# A helical minibinder for a protein tyrosine phosphatase

The binder covers a patch of loops and helix on a protein tyrosine phosphatase from Actinomycetes, where exposed aromatic rings sit among acidic and basic side chains. All structures and binding outcomes here come from computation, not from measurement.

Target sequence: MAVVGELHVSFVCTGNICRSPMAEKIFAMHLSRAGLADRVRVSSAGTGAWHVGDDADTRTTATLRKYGYTTGHIAAALGADHRDADLLIALDTSHERELARLGVPSDRRRLLRSFHPAADGPDVPDPYYGDTADFELVRDQIEAAMPGLLDWVRDALGLPAQPPDPLLDRRI

Starting binder, 77 residues: QIISEDKIEKKEKIEKKIDEAEDWFIKQQMELQEEWNKLKETGKLDKEVREEFKKKSHEIQKKYYKEKKELKKELKQ

The predicted pose of the binder on its target:
Amino acid sequence: MAVVGELHVSFVCTGNICRSPMAEKIFAMHLSRAGLADRVRVSSAGTGAWHVGDDADTRTTATLRKYGYTTGHIAAALGADHRDADLLIALDTSHERELARLGVPSDRRRLLRSFHPAADGPDVPDPYYGDTADFELVRDQIEAAMPGLLDWVRDALGLPAQPPDPLLDRRI
Amino acid sequence: QIISEDKIEKKEKIEKKIDEAEDWFIKQQMELQEEWNKLKETGKLDKEVREEFKKKSHEIQKKYYKEKKELKKELKQ
């Protein structure tokens, strides 16, 4: 008799105010639309603690609101709960290397863009010094990774795979 | 061929510099986090100190982002 447990997926960037909160909210919407929201817990955290308790960057919130995602994020530092997630998703190679340094096994840590096979690079670039277009790019890159991430979730839960999504072929 | 070997060697040098930038970034964040933890333990994280840490973190990220962007441009040449 197999027990199907709850999955925990956690997104990680530096401050938990730009990239990882956006990824958390986008993924939560995809889970809801796929009927998986009750089976997967989503969180996000920062490798640094100095933003803990802050809202997401106002530009992150504006992008989320523009595209109809849920908002309302409070920054958290990476803790034991996050490190114990079934999957930790790093927004760039620096975050993935920090997870390795903290002892997260390689089979529980992935770069976000590894879920997008046609991606033109390994990183979701830091939008901090950019403008609206840079936050839009972050949103687009996260969205492009969602079909592959949902396939991972379905496999982990023992569910059938979905047909390929055209977004997986976009080179962004 | 000579051209092919020169391109491979140039690519490897740029990739090493990217690794070094990531190592530098991680070290900076570790040091900042250690200082933060000491101040938190002693109850000295007031509003002004918290803002100083945010500024330091942003400066570190700015240097890292700028260098990484420049190196990725070189990699495409």

The binder's first helix lies across the target's Thr93 to Arg101 stretch and reaches its Trp50 loop. The second runs from that loop past the target's Tyr128 and Tyr129 to its Asp123. Every edit is to the binder, and each mutant is compared with the template, the best design so far.

1. What does Gln61 to Tyr do in the second helix? Predicted affinity falls. Gln61 rests against the target's Thr14, while the tyrosine mutant cannot be placed reliably. A rigid ring may fit this polar spot less well than a slender side chain.

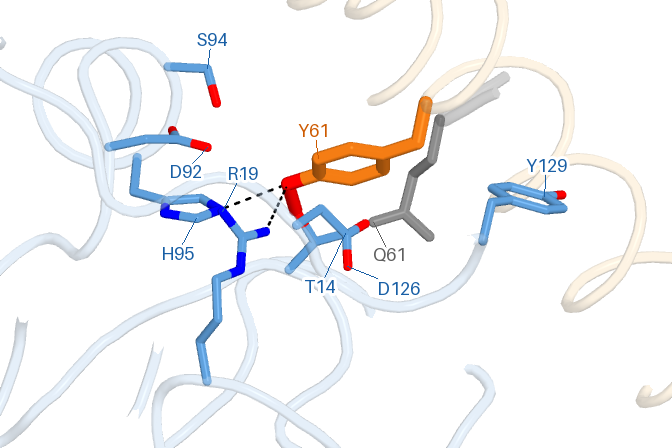
Gln61 to Tyr near the target's Thr14, Arg19 and Asp126, with the old side chain gray, the new one orange and target residues blue. In every panel, a dashed line is a polar contact in that particular model; the text goes by what most predictions agree on, which may be fewer bonds.

2. How do Ile26 to His and Ser57 to Phe fare together? They rank far worse. In the template, Ile26 leans on the target's Arg97, and Ser57 hydrogen-bonds to the target's Trp50. Phenylalanine has no hydroxyl and needs much more room, but with no dependable model, either edit could be responsible.

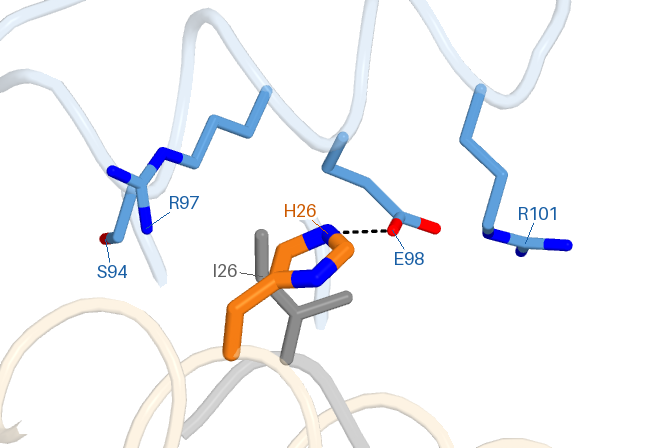
Ile26 to His beside the target's Arg97, Glu98 and Arg101.

3. What follows from Asp23 to Ser with Phe53 to Asn? The pair is expected to reduce affinity sharply. It removes a charge that pairs with the target's Arg97 and a ring that lies against the target's Trp50. Small polar groups probably replace neither, although the mutant's position is uncertain.

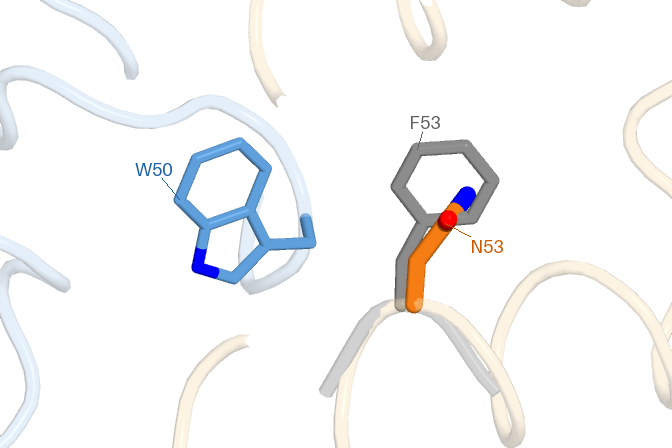
Phe53 to Asn by the target's Trp50, overlaid on the template's pose.

4. What about Asp23 to Trp, Lys54 to Ser, Gln61 to Val and Tyr65 to Thr? This mutant ranks far worse. Gone are the salt bridges to the target's Arg97 and Asp54, along with the side chains touching its Thr14 and Asp126. No convincing arrangement emerges, and the edits cannot be weighed separately.

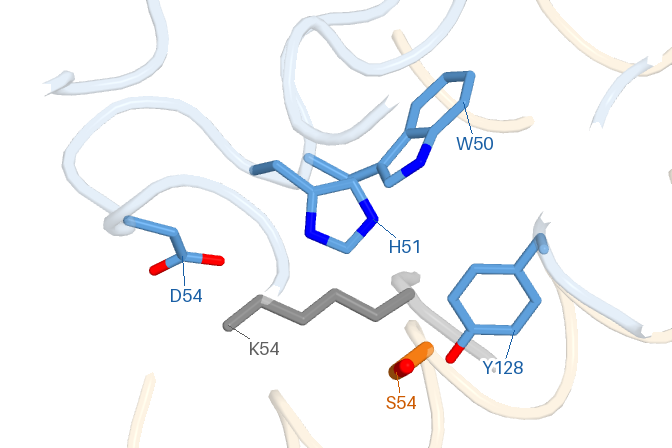
Lys54 to Ser near the target's Trp50, His51 and Asp54.

5. Where do Ile26 to Thr, Trp36 to Met, Lys54 to His and His58 to Met lead? Predicted affinity drops steeply. The original residues cover the target's Arg97, Ala49, Trp50, His51 and Tyr128. Lost packing surface and the loss of lysine's charge are plausible causes, but the new contacts are unresolved.

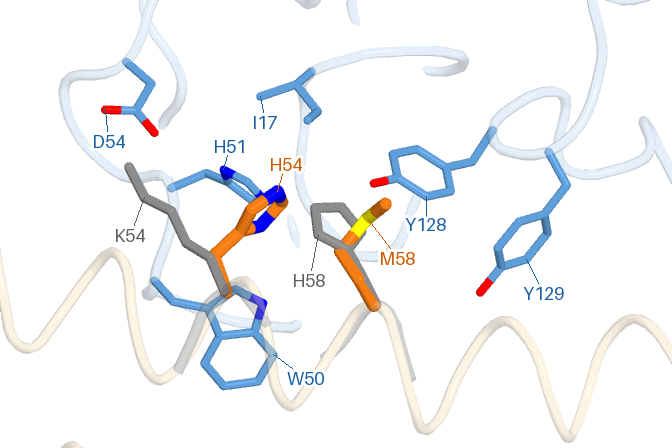
Lys54 to His and His58 to Met near the target's His51, Asp54 and Tyr128, overlaid on the template's pose.

6. How does Glu22 to Leu with Trp36 to Tyr compare? It ranks far worse and finds no well-defined fit. Leucine cannot reproduce glutamate's hydrogen bond to the target's Thr93 or its charge pairing with the target's Arg97. Tyrosine also offers the target's Ala49 and Trp50 a smaller ring. Either change could matter.

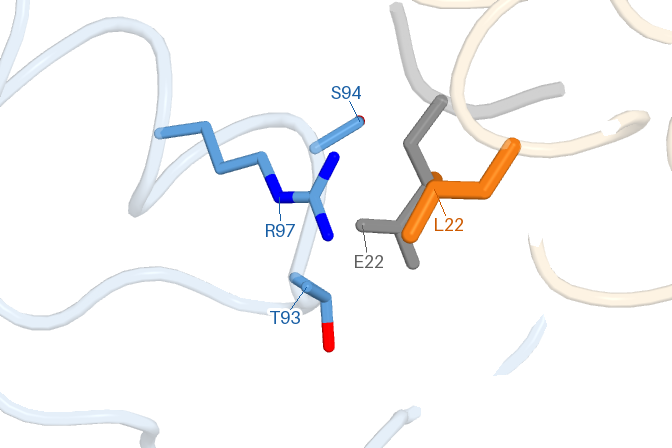
Glu22 to Leu beside the target's Thr93, Ser94 and Arg97.

7. What happens with Arg50 to Ala and Lys62 to Ala? A large loss of affinity is predicted. Arg50 hydrogen-bonds to the backbone of the target's Val52, and Lys62 lies along the target's Tyr129. Alanine is presumably too short for either role, though the mutant yields no trustworthy complex.

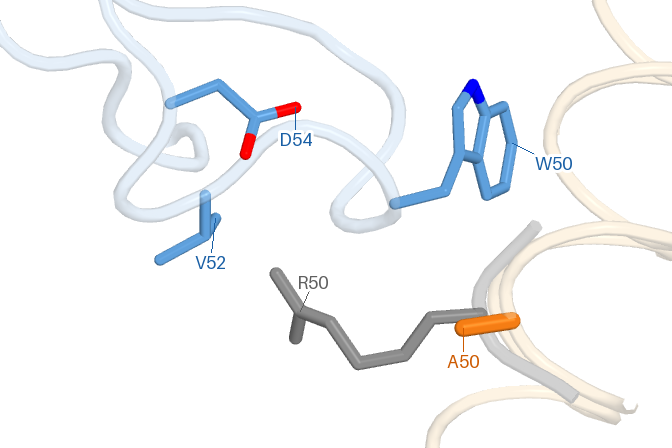
Arg50 to Ala near the target's Trp50, Val52 and Asp54, overlaid on the template's pose.

8. What does Lys27 to Asp do in the first helix? It is expected to enhance affinity greatly. Lys27 has no lasting contact with the target, whereas aspartate forms a salt bridge with the target's Arg101. The binder's Asp23 now reaches that arginine too, and its Glu22 engages the target's Ser94. Swapping a positive charge for a negative one likely suits this basic patch. This mutant becomes the template.

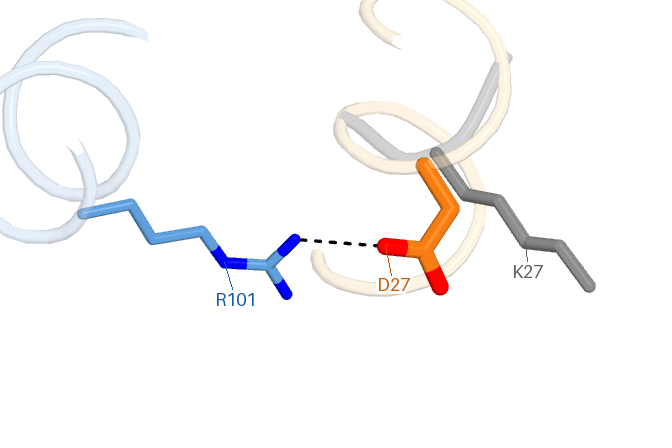
Lys27 to Asp next to the target's Arg101.

9. How do Ile26 to Glu, Leu32 to Gln, Arg50 to Ser and Lys62 to Arg fare? They rank far worse, with no reliable placement. In the template, Ile26 nestles among the target's Arg97, Glu98 and Arg101, Leu32 and Arg50 hold the target's Trp50 loop, and Lys62 meets the target's Tyr129. Making the hydrophobic contacts polar may contribute, as may shortening the arginine.

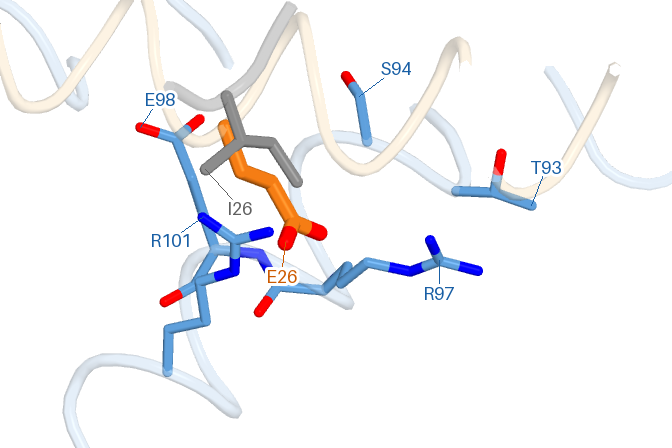
Ile26 to Glu among the target's Arg97, Glu98 and Arg101, overlaid on the template's pose.

10. What comes of Gln29 to Met, Arg50 to Lys, Ser57 to Glu and His58 to Ile? Predicted affinity falls a long way. Met29 packs against the target's Thr14 and Trp50, and Glu57 hydrogen-bonds to the target's Trp50 and His51. However, Lys50 keeps only part of arginine's hold on the loop backbone, and Ile58 loses the hydrogen bond to the target's His51. The binder's Tyr65 also releases the target's Arg19. These changes look mixed and do not fully explain so large a drop.

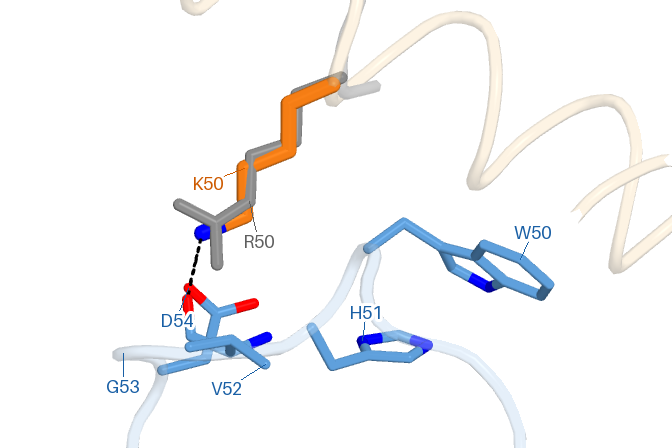
Arg50 to Lys along the target's loop from Trp50 to Asp54.

11. And Phe25 to Arg with Lys54 to Glu? The mutant ranks worse. Arg25 adds hydrogen bonds to the target's Thr14 and Ser94, and Glu54 bonds to the target's Tyr128. Yet Glu54 gives up the salt bridge to the target's Asp54 and sits near its like-charged Asp57, while the binder's Glu22 loses its pairing with the target's Arg97. The charge reversal may outweigh the gains.

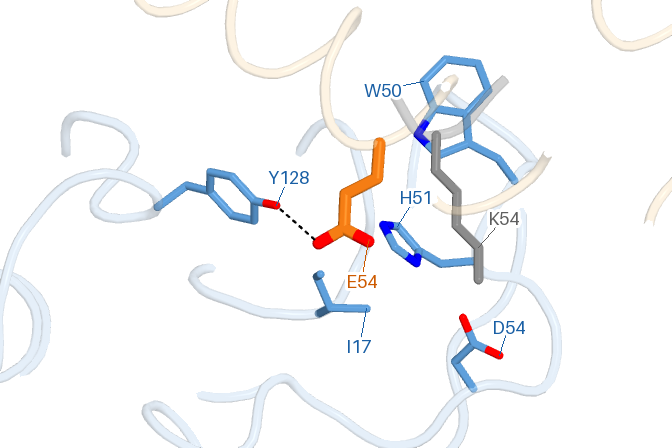
Lys54 to Glu near the target's His51, Asp54 and Tyr128.

12. What is the effect of Ser57 to Thr with Lys68 to Tyr? They are expected to reduce affinity greatly. Lys68 hydrogen-bonds to the target's Thr93 and pairs with its Asp123, a charge match tyrosine cannot make. Threonine keeps a hydroxyl but might crowd the target's Trp50. Without a clear pose, both explanations are tentative.

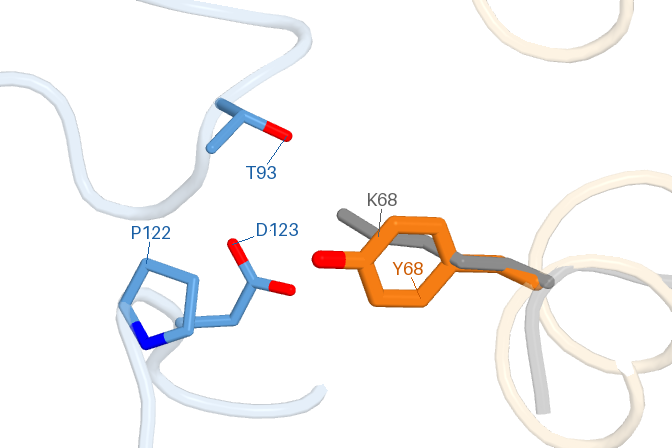
Lys68 to Tyr near the target's Thr93, Pro122 and Asp123, overlaid on the template's pose.

13. How about Glu22 to Trp, Ile26 to Gln, Lys54 to Phe and Glu59 to Ile? This combination ranks far worse, and its placement is unresolved. Glu59 only grazes the target's Tyr129, but the others grip the target's Thr93 to Arg101 stretch and its Trp50 loop. Replacing well-matched charges with rings is one likely cost.

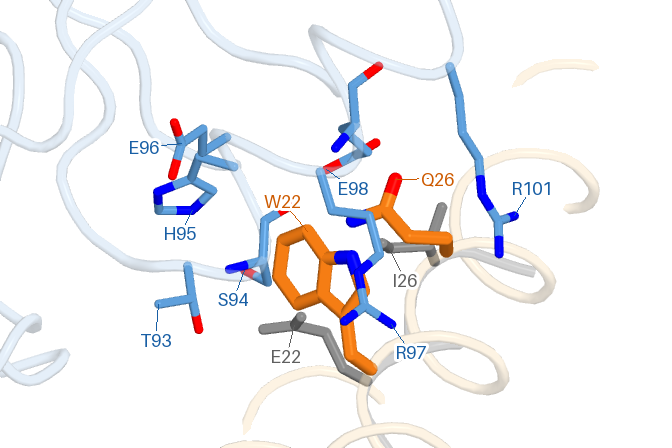
Glu22 to Trp and Ile26 to Gln along the target's Thr93 to Arg101 stretch, overlaid on the template's pose.

14. What do Gln29 to Met and Gln61 to Glu do together? Predicted affinity rises. Methionine settles against the target's Trp50, which glutamine only brushes. Glu61 keeps the contact with the target's Thr14, despite approaching its like-charged Asp126. Better hydrophobic packing is a reasonable explanation, though neither edit is tested alone. Both pass into the template.

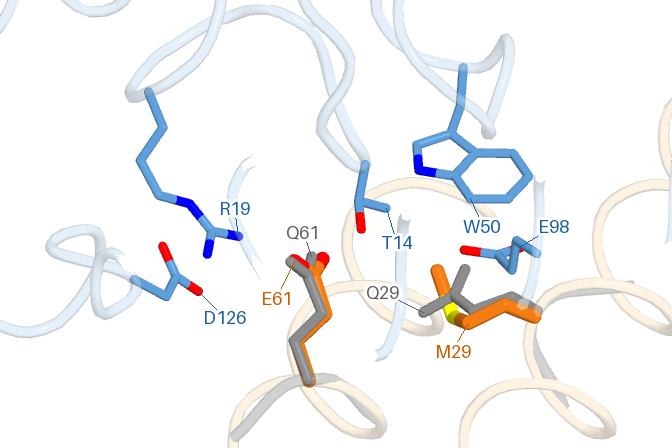
Gln61 to Glu and Gln29 to Met near the target's Thr14, Trp50 and Asp126.

15. What results from Glu22 to Asp, Phe25 to Lys, Tyr65 to Arg and Lys72 to Tyr? The mutant ranks better. Asp22 keeps the hydrogen bond to the target's Thr93 but no longer reaches its Arg97. Where phenylalanine only rests on the target's Ser94, Lys25 hydrogen-bonds to the target's Thr14, Ser94 and His95 and pairs with its Asp92, despite its Arg19 being close. Arg65 trades hydrogen bonds with the target's Arg19 and Asp92 for one to its Asp126 backbone. Tyr72 exchanges a salt bridge with the target's Asp123 for packing on its Pro122. The lysine's polar network may drive the gain, but the edits are kept as a group.

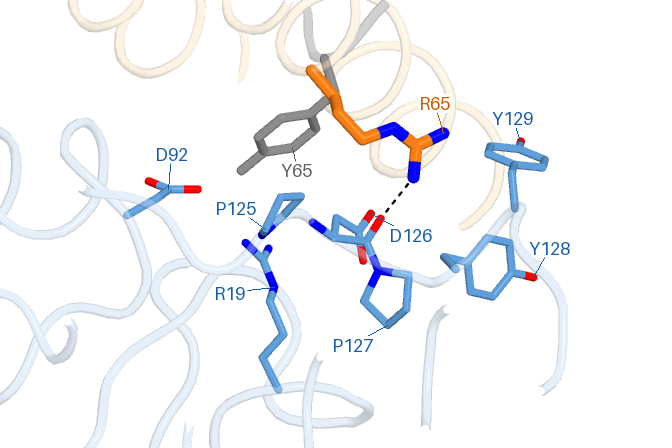
Tyr65 to Arg near the target's Asp92, Pro125 and Asp126.

This last mutant is the best overall. It ranks far better than the start and has a confidently modelled interface, carrying Asp22, Lys25, Asp27, Met29, Glu61, Arg65 and Tyr72.

Final binder: QIISEDKIEKKEKIEKKIDEADDWKIDQMMELQEEWNKLKETGKLDKEVREEFKKKSHEIEKKYRKEKKELYKELKQ

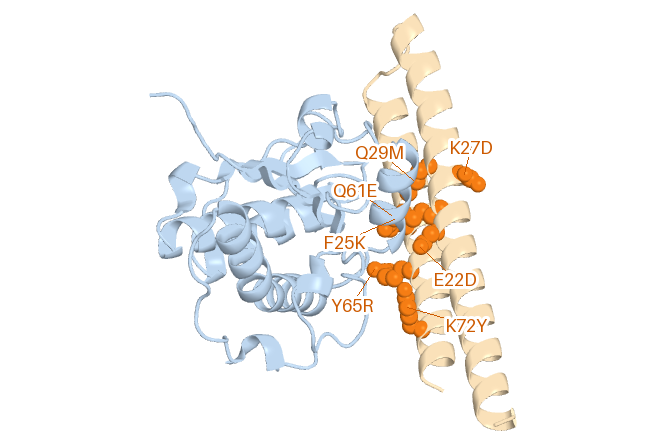
The final complex, with the target pale blue, the binder pale orange and side chains that differ from the start as orange spheres.

What does this target want? The predictions favor acidic residues at binder positions 19, 23 and 27, facing the target's Arg97 and Arg101, with hydrophobic Ile26 alongside. Position 27 has the clearest support, since its edit is tested alone. Around the target's Trp50, they favor packing from the binder's Met29, Leu32 and Trp36, with a small hydroxyl at 57.

The target's Asp54 is matched by positive charges at binder positions 50 and 54, its Asp92 by one at 25, and its Asp123 by one at 68. The binder's Asp22 bonds to the target's Thr93, its Glu61 pairs with the target's Arg19 in the final model, and its His58 and Lys62 cover the target's Tyr128 and Tyr129.

The predictions disfavor tyrosine at binder position 61. Judging from combined edits only, they also argue against polar residues at 26, hydrophobic ones at 22, and removing the positive charges at 50, 54 or 68.